# A nanobody against a DUF86 domain-containing protein

A tyrosine on one of the target's helices sits among the hydrophobic and charged side chains that make up this binding site. The target is a DUF86 domain-containing protein from Thermoproteaceae, and the binder is a nanobody. All structures and outcomes here are computed from a model, so they are plausible but untested.

Target sequence: MGKIESLISLVKRNVETLDGLVKRHGARGIVEDYVLLNAALHLMQVAIQALIDAASRLAAEAGAEPPAKYSDIPRALAQLGVLEADEAALLRRTIGFRNVVVHGYGALDLGLVTEILDRGLYWDLLKLASRIYAGAVKRGIDP

Starting nanobody: QVQLVESGGGLVQPGRSLRLSCAASGYNLSLLDVAWYRQAPGKQRELVASILANGKTNYADSVKGRFTISRDNGKNTVYLQMNSLKPEDTAVYYCNVEYDEYWGQGTQVTVSS

Backbone model:
């Protein structure tokens, strides 16, 4: 199993686990329970980090200039044809959300978290992951 | 090179069933959005059914209620169960990862008396 495949599998596992919590507790139930909220945030953080790591590895292996920062990755993947413009924009927003959770926890918008959980927006992570994995497979990249 | 291999086609009478298989070697289908397409002689290739990595399915109106797409991750295989087959279902059926330009040979399904 290659490194990109392992990372994308981790995205899938965390997103599916999160969906299970949402189905059992509802978005508001999660946000209003400190333990469930932290579990949900951690599942998203792990999924987002795995997604970013897979994206970065694909960009580097496909011959793009190694990204100097996470915000460069979506453009690199769009230039490679792995992501369409709207998907690259989604990945950029996803990186921004991850940075708030990791680096600025006190700025966390619980309304936004509620919306992500309630509307199932976390499934977008798996969509992006599938596009990255398809890009790697098509190019024969996953040492 | 990784490729998808379609199988399970054949000649059947109207009203009968077939199950098509889409198998992959070299990559994990459970992480991909996979779709079945078909192409009848003289027509453009059309989407029949899709199954996303998240398990969500979608069907063309012409096959809803008759066809079921599913995934067996243990066998790295996607299936198309085709029930109540009609002569208009006659086509070469292809499976593909969405956004991939490569197409295999497909599997012929012929529904005729």
């Amino acid at each position: 199993m290659g490194k990109i495949e392992s990372l994308i599998s981790l995205v899938k596992r965390n997103v599916e686990t999160l969906d299970g919590l949402v189905k059992r507790h509802g978005a508001r139930g999660i946000v209003e329970d400190y333990v469930l909220l932290n579990a949900a945030l951690h599942l998203m953080q792990v999924a987002i980090q795995a997604l970013i790591d897979a994206a970065s590895r694909l960009a580097a292996e496909a011959g793009a200039e190694p990204p100097a920062k996470y915000s460069d990755i979506p453009r690199a993947l769009a230039q490679l044809g792995v992501l369409e413009a709207d998907e690259a924009a989604l990945l950029r927003r996803t990186i921004g959300f991850r940075n708030v959770v990791v680096h600025g926890y006190g700025a966390l918008d619980l309304g936004l978290v509620t919306e992500i959980l309630d509307r199932g927006l976390y499934w977008d992570l798996l969509k992006l992951a599938s596009r990255i994995y398809a890009g790697a497979v098509k190019r024969g990249i996953d040492p | 090179q990784v490729q998808l291999v379609e199988s399970g086609g054949g000649l059947v009478q109207p009203g009968r069933s077939l199950r098509l298989s889409c198998a992959a070697s070299g990559y994990n289908l459970s992480l991909l959005d996979v779709a079945w397409y078909r192409q009848a002689p003289g027509k453009q290739r059309e989407l029949v059914a899709s199954i996303l990595a998240n398990g969500k399915t979608n069907y063309a109106d012409s096959v809803k209620g008759r066809f079921t797409i599913s995934r067996d991750n243990g066998k790295n295989t996607v299936y198309l169960q085709m029930n109540s087959l009609k002569p208009e279902d006659t086509a070469v059926y292809y499976c593909n990862v969405e956004y991939d330009e490569y197409w295999g040979q497909g599997t012929q399904v012929t529904v005729s008396s």

Numbering is sequential along each chain, with no antibody scheme applied. At the start, the binder's CDR1 loop lies against target Tyr133, CDR2 reaches Trp123 and Leu126, and CDR3 meets Arg131. Each variant carries one or more swaps in the binder and is compared with the template, the best design so far.

## 1. p.Leu32Arg

Q: What does p.Leu32Arg do in CDR1?

A: It ranks far lower, and the template stays. Leu32 packs against target Tyr133 and Ala134, whereas the arginine variant cannot be placed on the target with confidence. A long, charged side chain probably suits this nonpolar patch poorly.

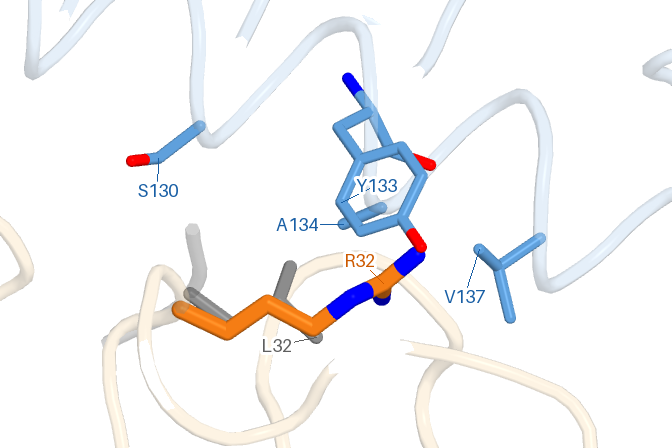
p.Leu32Arg laid onto the template's pose near target Tyr133 and Ala134, with the old side chain gray, the new one orange and target residues blue. These views use one predicted model apiece and draw its polar contacts as dashes; a bond that most other predictions lack is treated as absent in the text.

## 2. p.Tyr99Asn

Q: How does p.Tyr99Asn fare in CDR3?

A: It is predicted to bind better and becomes the template. Tyr99 rests against target Arg131, while the smaller asparagine only grazes Arg131 and Lys138. The contacts do not explain the gain.

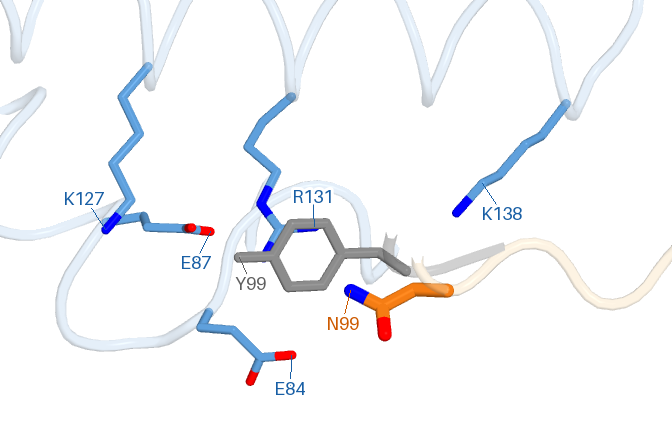
p.Tyr99Asn near target Arg131 and Lys138.

## 3. p.Asn99Arg

Q: What about p.Asn99Arg at the same position?

A: The predicted effect is neutral, so Asn99 stays. Arginine replaces asparagine's light touch with salt bridges to target Glu84 and Glu87. It also lies against the like-charged target Arg131, so attraction and repulsion may cancel.

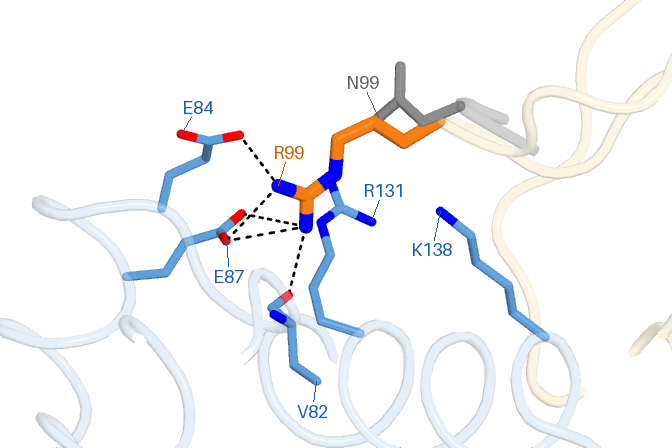
p.Asn99Arg with target Glu84, Glu87 and Arg131.

## 4. p.Val97Leu

Q: What comes of p.Val97Leu in CDR3?

A: This variant scores above the template and replaces it. Valine brushes target Ala134 and Lys138, and leucine brushes only Lys138. The benefit is probably indirect: the binder's framework Val2 now packs on Lys138, and its Glu98 forms a salt bridge with target Arg131.

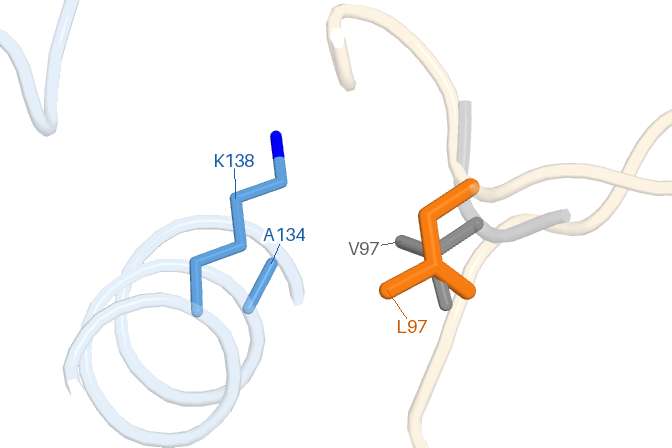
p.Val97Leu near target Ala134 and Lys138.

## 5. p.Ala53Gly, p.Gly55Arg and p.Lys56Asn

Q: How do p.Ala53Gly, p.Gly55Arg and p.Lys56Asn act together in CDR2?

A: The predicted effect is positive, and all three enter the template. Gly53 trades alanine's packing on target Leu126 for only glancing contact. Positions 55 and 56 previously had no stable partner. Now Arg55 forms a salt bridge with target Asp19 and a hydrogen bond to the Glu16 backbone, while Asn56 takes over from binder Asn54 against target Trp123.

In CDR1, Leu31 gains packing on target Glu5 and Ser9, and Asp33 replaces it as backbone partner of Ser130 while losing a salt bridge to Arg131. This variant alone cannot assign credit to any one swap.

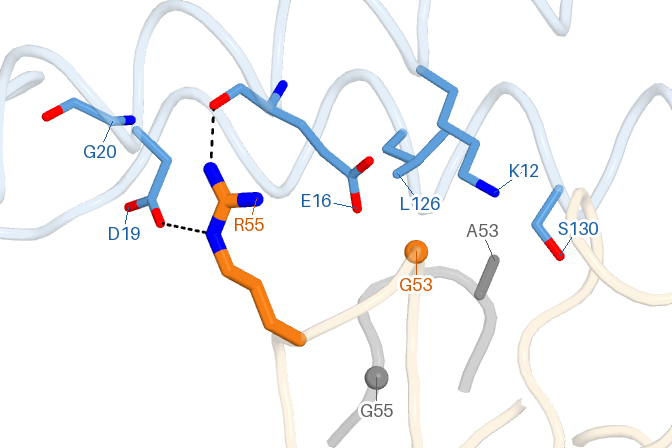
p.Ala53Gly and p.Gly55Arg with target Glu16, Asp19 and Leu126.

## 6. p.Asn54Gly

Q: What is the effect of p.Asn54Gly in CDR2?

A: It is predicted to be strongly deleterious, so Asn54 stays. The asparagine hydrogen-bonds to target Lys12 and Glu16, since its amide can both accept and donate. Glycine keeps no lasting contact. Binder Ser30 also loses its backbone bond to Lys12, suggesting that Asn54 helps seat CDR1 too.

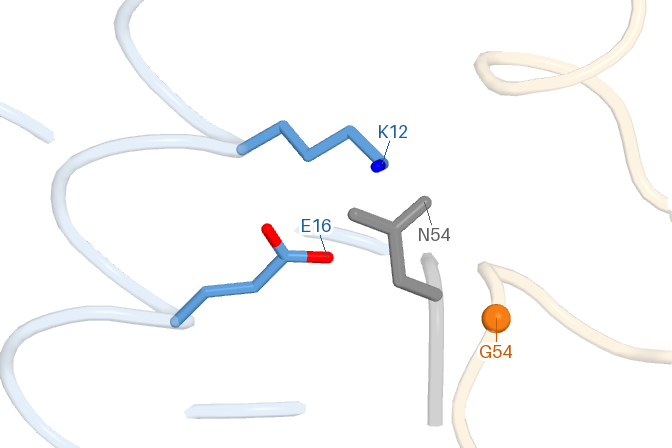
p.Asn54Gly beside target Lys12 and Glu16.

## 7. p.Leu31Ile, p.Leu32Phe and p.Asn56Gly

Q: Where does the combination of p.Leu31Ile, p.Leu32Phe and p.Asn56Gly rank?

A: It ranks far lower and is dropped. In the template, Leu31 nestles among target Glu5, Ile8, Ser9, Lys12 and Tyr133, Leu32 covers Tyr133 and Ala134, and Asn56 meets Trp123. The variant has no reliable pose. Reshaping both leucines may spoil the fit, but no single swap can be blamed.

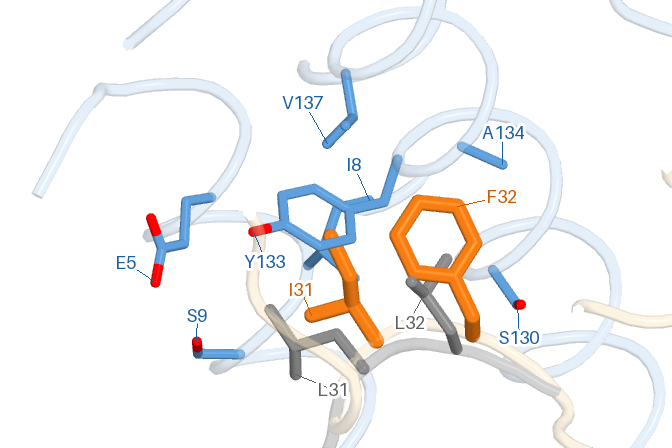
p.Leu31Ile and p.Leu32Phe laid onto the template's pose near target Ile8, Tyr133 and Ala134.

## 8. p.Ser30Tyr

Q: How does p.Ser30Tyr in CDR1 compare?

A: It is predicted to bind worse, and Ser30 is kept. Tyrosine hydrogen-bonds to target Ser9 and leans on Lys12, but serine's backbone bond to Lys12 disappears, as does a bond from binder Asn54 to target Glu16. The ring may disturb this polar network.

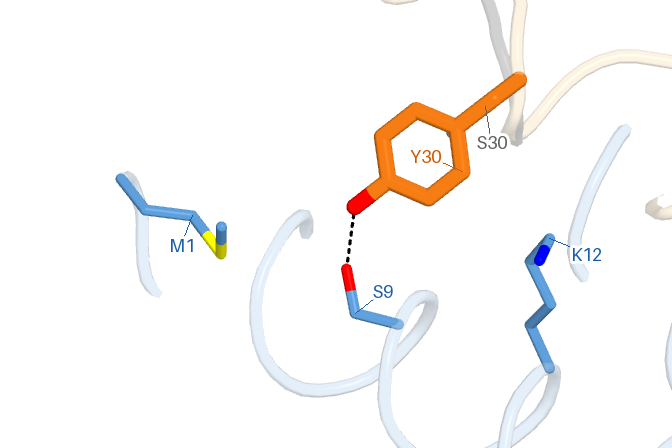
p.Ser30Tyr with target Ser9 and Lys12.

## 9. p.Leu32Trp

Q: What happens with p.Leu32Trp in CDR1?

A: The variant scores far below the template and is set aside. Tryptophan keeps leucine's contact with target Tyr133 but loses Ala134. Binder Asn28, Ser30 and Leu31 each lose a contact too, as though the large ring pushes the loop out of place.

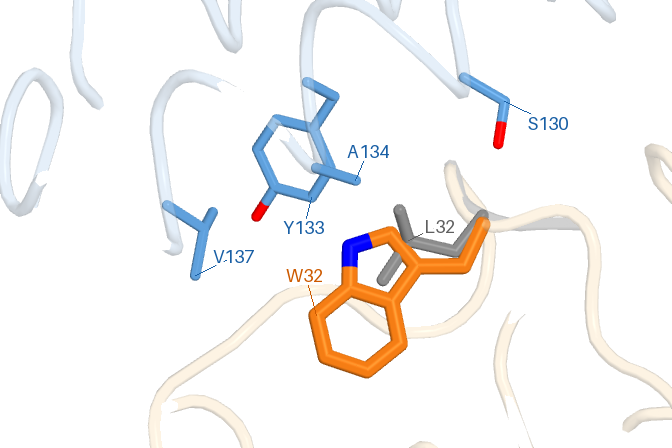
p.Leu32Trp near target Tyr133 and Ala134.

## 10. p.Arg55Gly

Q: What does reverting one CDR2 position with p.Arg55Gly do?

A: The predicted effect is strongly negative, so Arg55 remains. Glycine loses the links to target Asp19 and the Glu16 backbone, and the pose shifts. Binder Leu31 leaves target Glu5 and Ser9, and Asn54 returns to Trp123. Arg55 therefore appears central to the arrangement reached in variant 5.

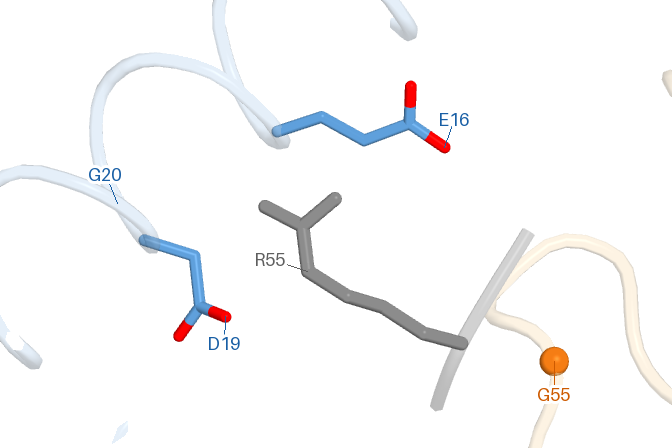
p.Arg55Gly with target Glu16, Asp19 and Gly20.

## 11. p.Asn28Val

Q: How does p.Asn28Val in CDR1 turn out?

A: It ranks far lower, leaving the template unchanged. Asn28 hydrogen-bonds to target Glu5, lies against Tyr133 and bonds to that tyrosine through the backbone. With valine, the model finds no trustworthy placement. A branched, nonpolar side chain cannot bond to Glu5 and may also strain the loop.

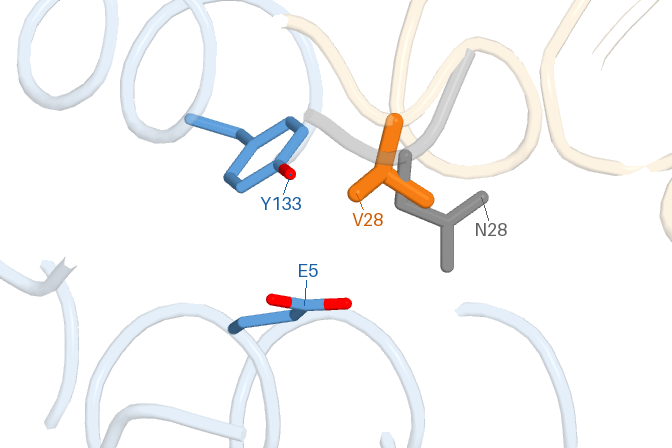
p.Asn28Val laid onto the template's pose beside target Glu5 and Tyr133.

## 12. p.Arg55Asp

Q: What follows from reversing a CDR2 charge with p.Arg55Asp?

A: The variant is predicted to bind much worse and is not kept. Aspartate holds neither target Glu16 nor Asp19, and the pose moves, with the same Leu31 losses as in variant 10. Repulsion may contribute, but glycine also does badly, so losing arginine's interactions is the likelier shared cause.

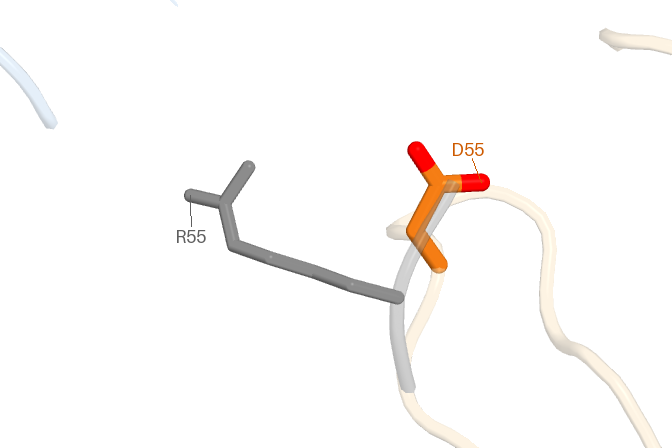
p.Arg55Asp, with the old binder laid onto the new pose and no target residue close enough to be drawn.

## 13. p.Leu52Trp

Q: What does p.Leu52Trp bring to CDR2?

A: Its predicted effect is strongly negative, and Leu52 stays. Leucine fits against target Trp123, Leu126 and Lys127, whereas tryptophan misses Leu126. Also lost are the binder's links from Asp33 to target Ser130, Arg55 to Glu16, and Glu98 to Lys127. The extra bulk probably wedges the surfaces apart.

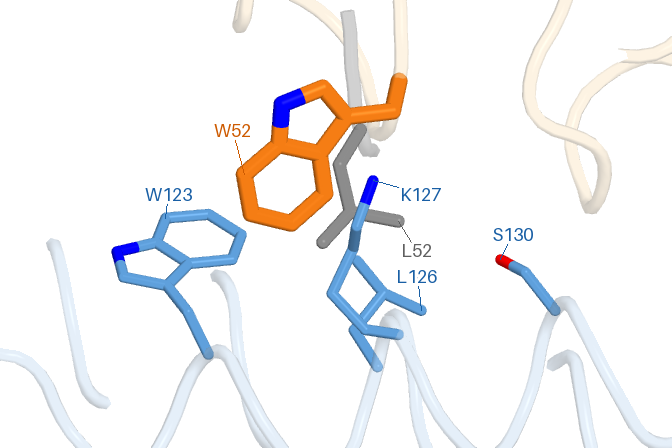
p.Leu52Trp with target Trp123, Leu126 and Lys127.

## 14. p.Leu32Phe

Q: How does p.Leu32Phe fare on its own?

A: It scores below the template, which keeps Leu32. Phenylalanine still covers target Tyr133 and Ala134. However, binder Asn28 loses its bond to Glu5 and its packing on Tyr133, and Ser30 loses its bond to Lys12. Like tryptophan, the ring seems to fit at its neighbours' expense.

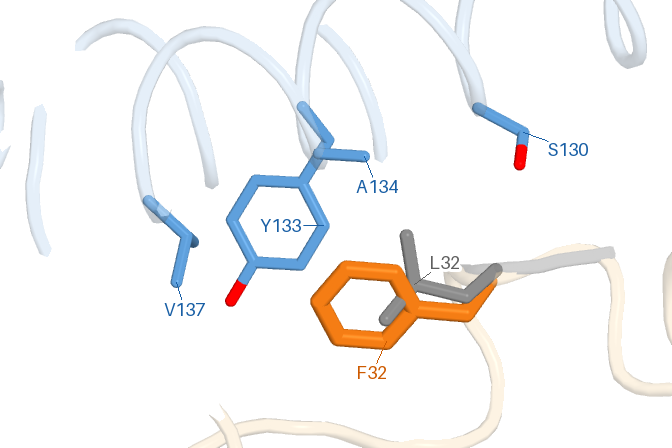
p.Leu32Phe near target Tyr133 and Ala134.

## 15. p.Tyr27Phe, p.Asn28Thr and p.Asn56Thr

Q: What is the joint effect of p.Tyr27Phe, p.Asn28Thr and p.Asn56Thr?

A: Together they are predicted to be strongly deleterious, and none is kept. In CDR1, Phe27 still meets target Val137, and Thr28 preserves the bonds to Glu5 and Tyr133. In CDR2, Thr56 and Leu52 lose target Trp123, though Asn54 gains it. Binder Leu31 also slips off Glu5 and Ser9. These losses may explain the drop, but which swap causes them is unresolved.

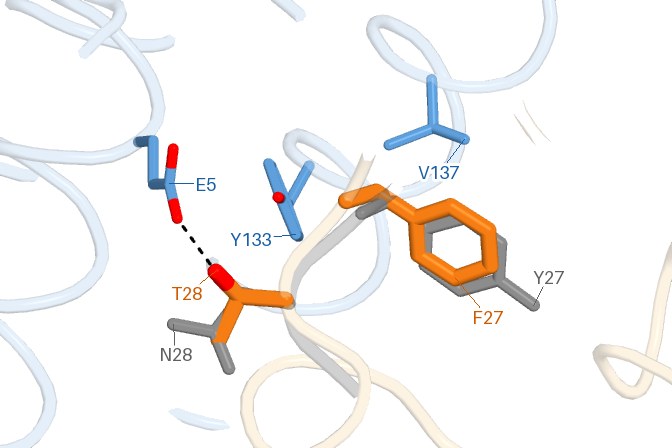
p.Asn28Thr and p.Tyr27Phe with target Glu5, Tyr133 and Val137.

## 16. p.Leu31Ile, p.Asn54Asp and p.Asp100Asn

Q: What do p.Leu31Ile, p.Asn54Asp and p.Asp100Asn do together?

A: The variant ranks level with the template, which stays. Ile31 keeps target Glu5, Ile8 and Tyr133 but loses Ser9 and Lys12. Asp54 forms a salt bridge with Lys12 and retains the backbone bond to Glu16, though it now sits near that residue's like charge. In CDR3, Asn100 gives up a faint contact with target Lys138. Gains and losses may balance.

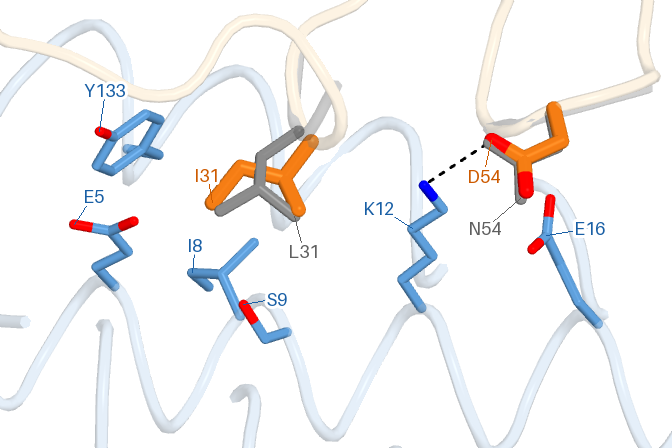
p.Leu31Ile and p.Asn54Asp with target Ile8, Lys12, Glu16 and Tyr133.

## 17. p.Ser30Ala, p.Gly53Leu and p.Asp100Ser

Q: How does the set of p.Ser30Ala, p.Gly53Leu and p.Asp100Ser compare?

A: It scores far below the template and is dropped. Ala30 loses the backbone bond to target Lys12, and Ser100 skims Lys138 as aspartate does. Leu53 packs on target Lys12, Leu126 and Ser130, where glycine makes little contact, but binder Leu52 comes away from Trp123 and Leu126. Crowding at position 53 is plausible, though this variant does not isolate it.

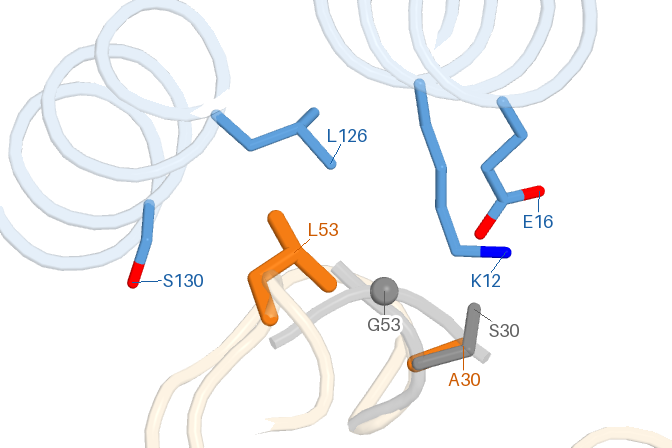
p.Gly53Leu and p.Ser30Ala with target Lys12, Leu126 and Ser130.

## The overall best design

Variant 5 is the best design. It carries p.Ala53Gly, p.Gly55Arg, p.Lys56Asn, p.Val97Leu and p.Tyr99Asn, ranks far higher than the starting nanobody, and has a confidently predicted interface.

Final nanobody: QVQLVESGGGLVQPGRSLRLSCAASGYNLSLLDVAWYRQAPGKQRELVASILGNRNTNYADSVKGRFTISRDNGKNTVYLQMNSLKPEDTAVYYCNLENDEYWGQGTQVTVSS

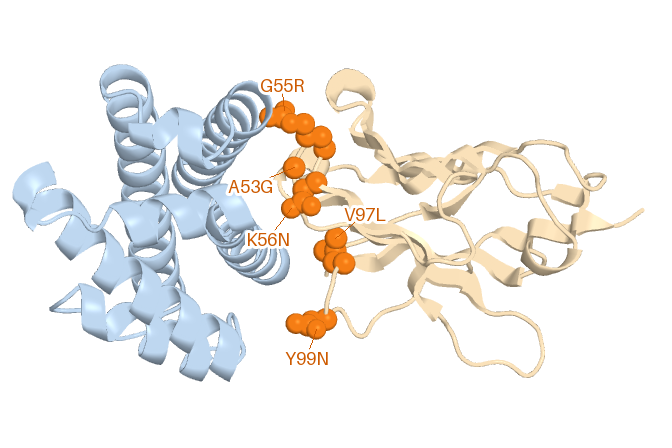
The whole final complex, with the target pale blue, the binder pale orange and the side chains that differ from the start as orange spheres.

## What this target wants from a binder

The predictions favor medium-sized aliphatic side chains at the centre: binder Leu31 against target Ile8 and Tyr133, Leu32 against Tyr133 and Ala134, and Leu52 against Trp123, Leu126 and Lys127.

Around that core, they favor matched polar groups. Binder Asn28 bonds to target Glu5, Asn54 spans Lys12 and Glu16, Arg55 reaches Asp19, and Glu98 pairs with Lys127 and Arg131. Leu97 and Asn99 are preferred to the starting residues, although they make little direct contact. The best design also keeps positions 30 and 53 small and Asn56 against target Trp123, though the evidence for 53 and 56 comes only from combined swaps.

The predictions argue against aromatic rings at binder positions 30, 32 and 52, arginine at 32, valine at 28, glycine at 54, and glycine or aspartate at 55. In these models, a new contact is of little use when it displaces a neighbour's or puts like charges side by side.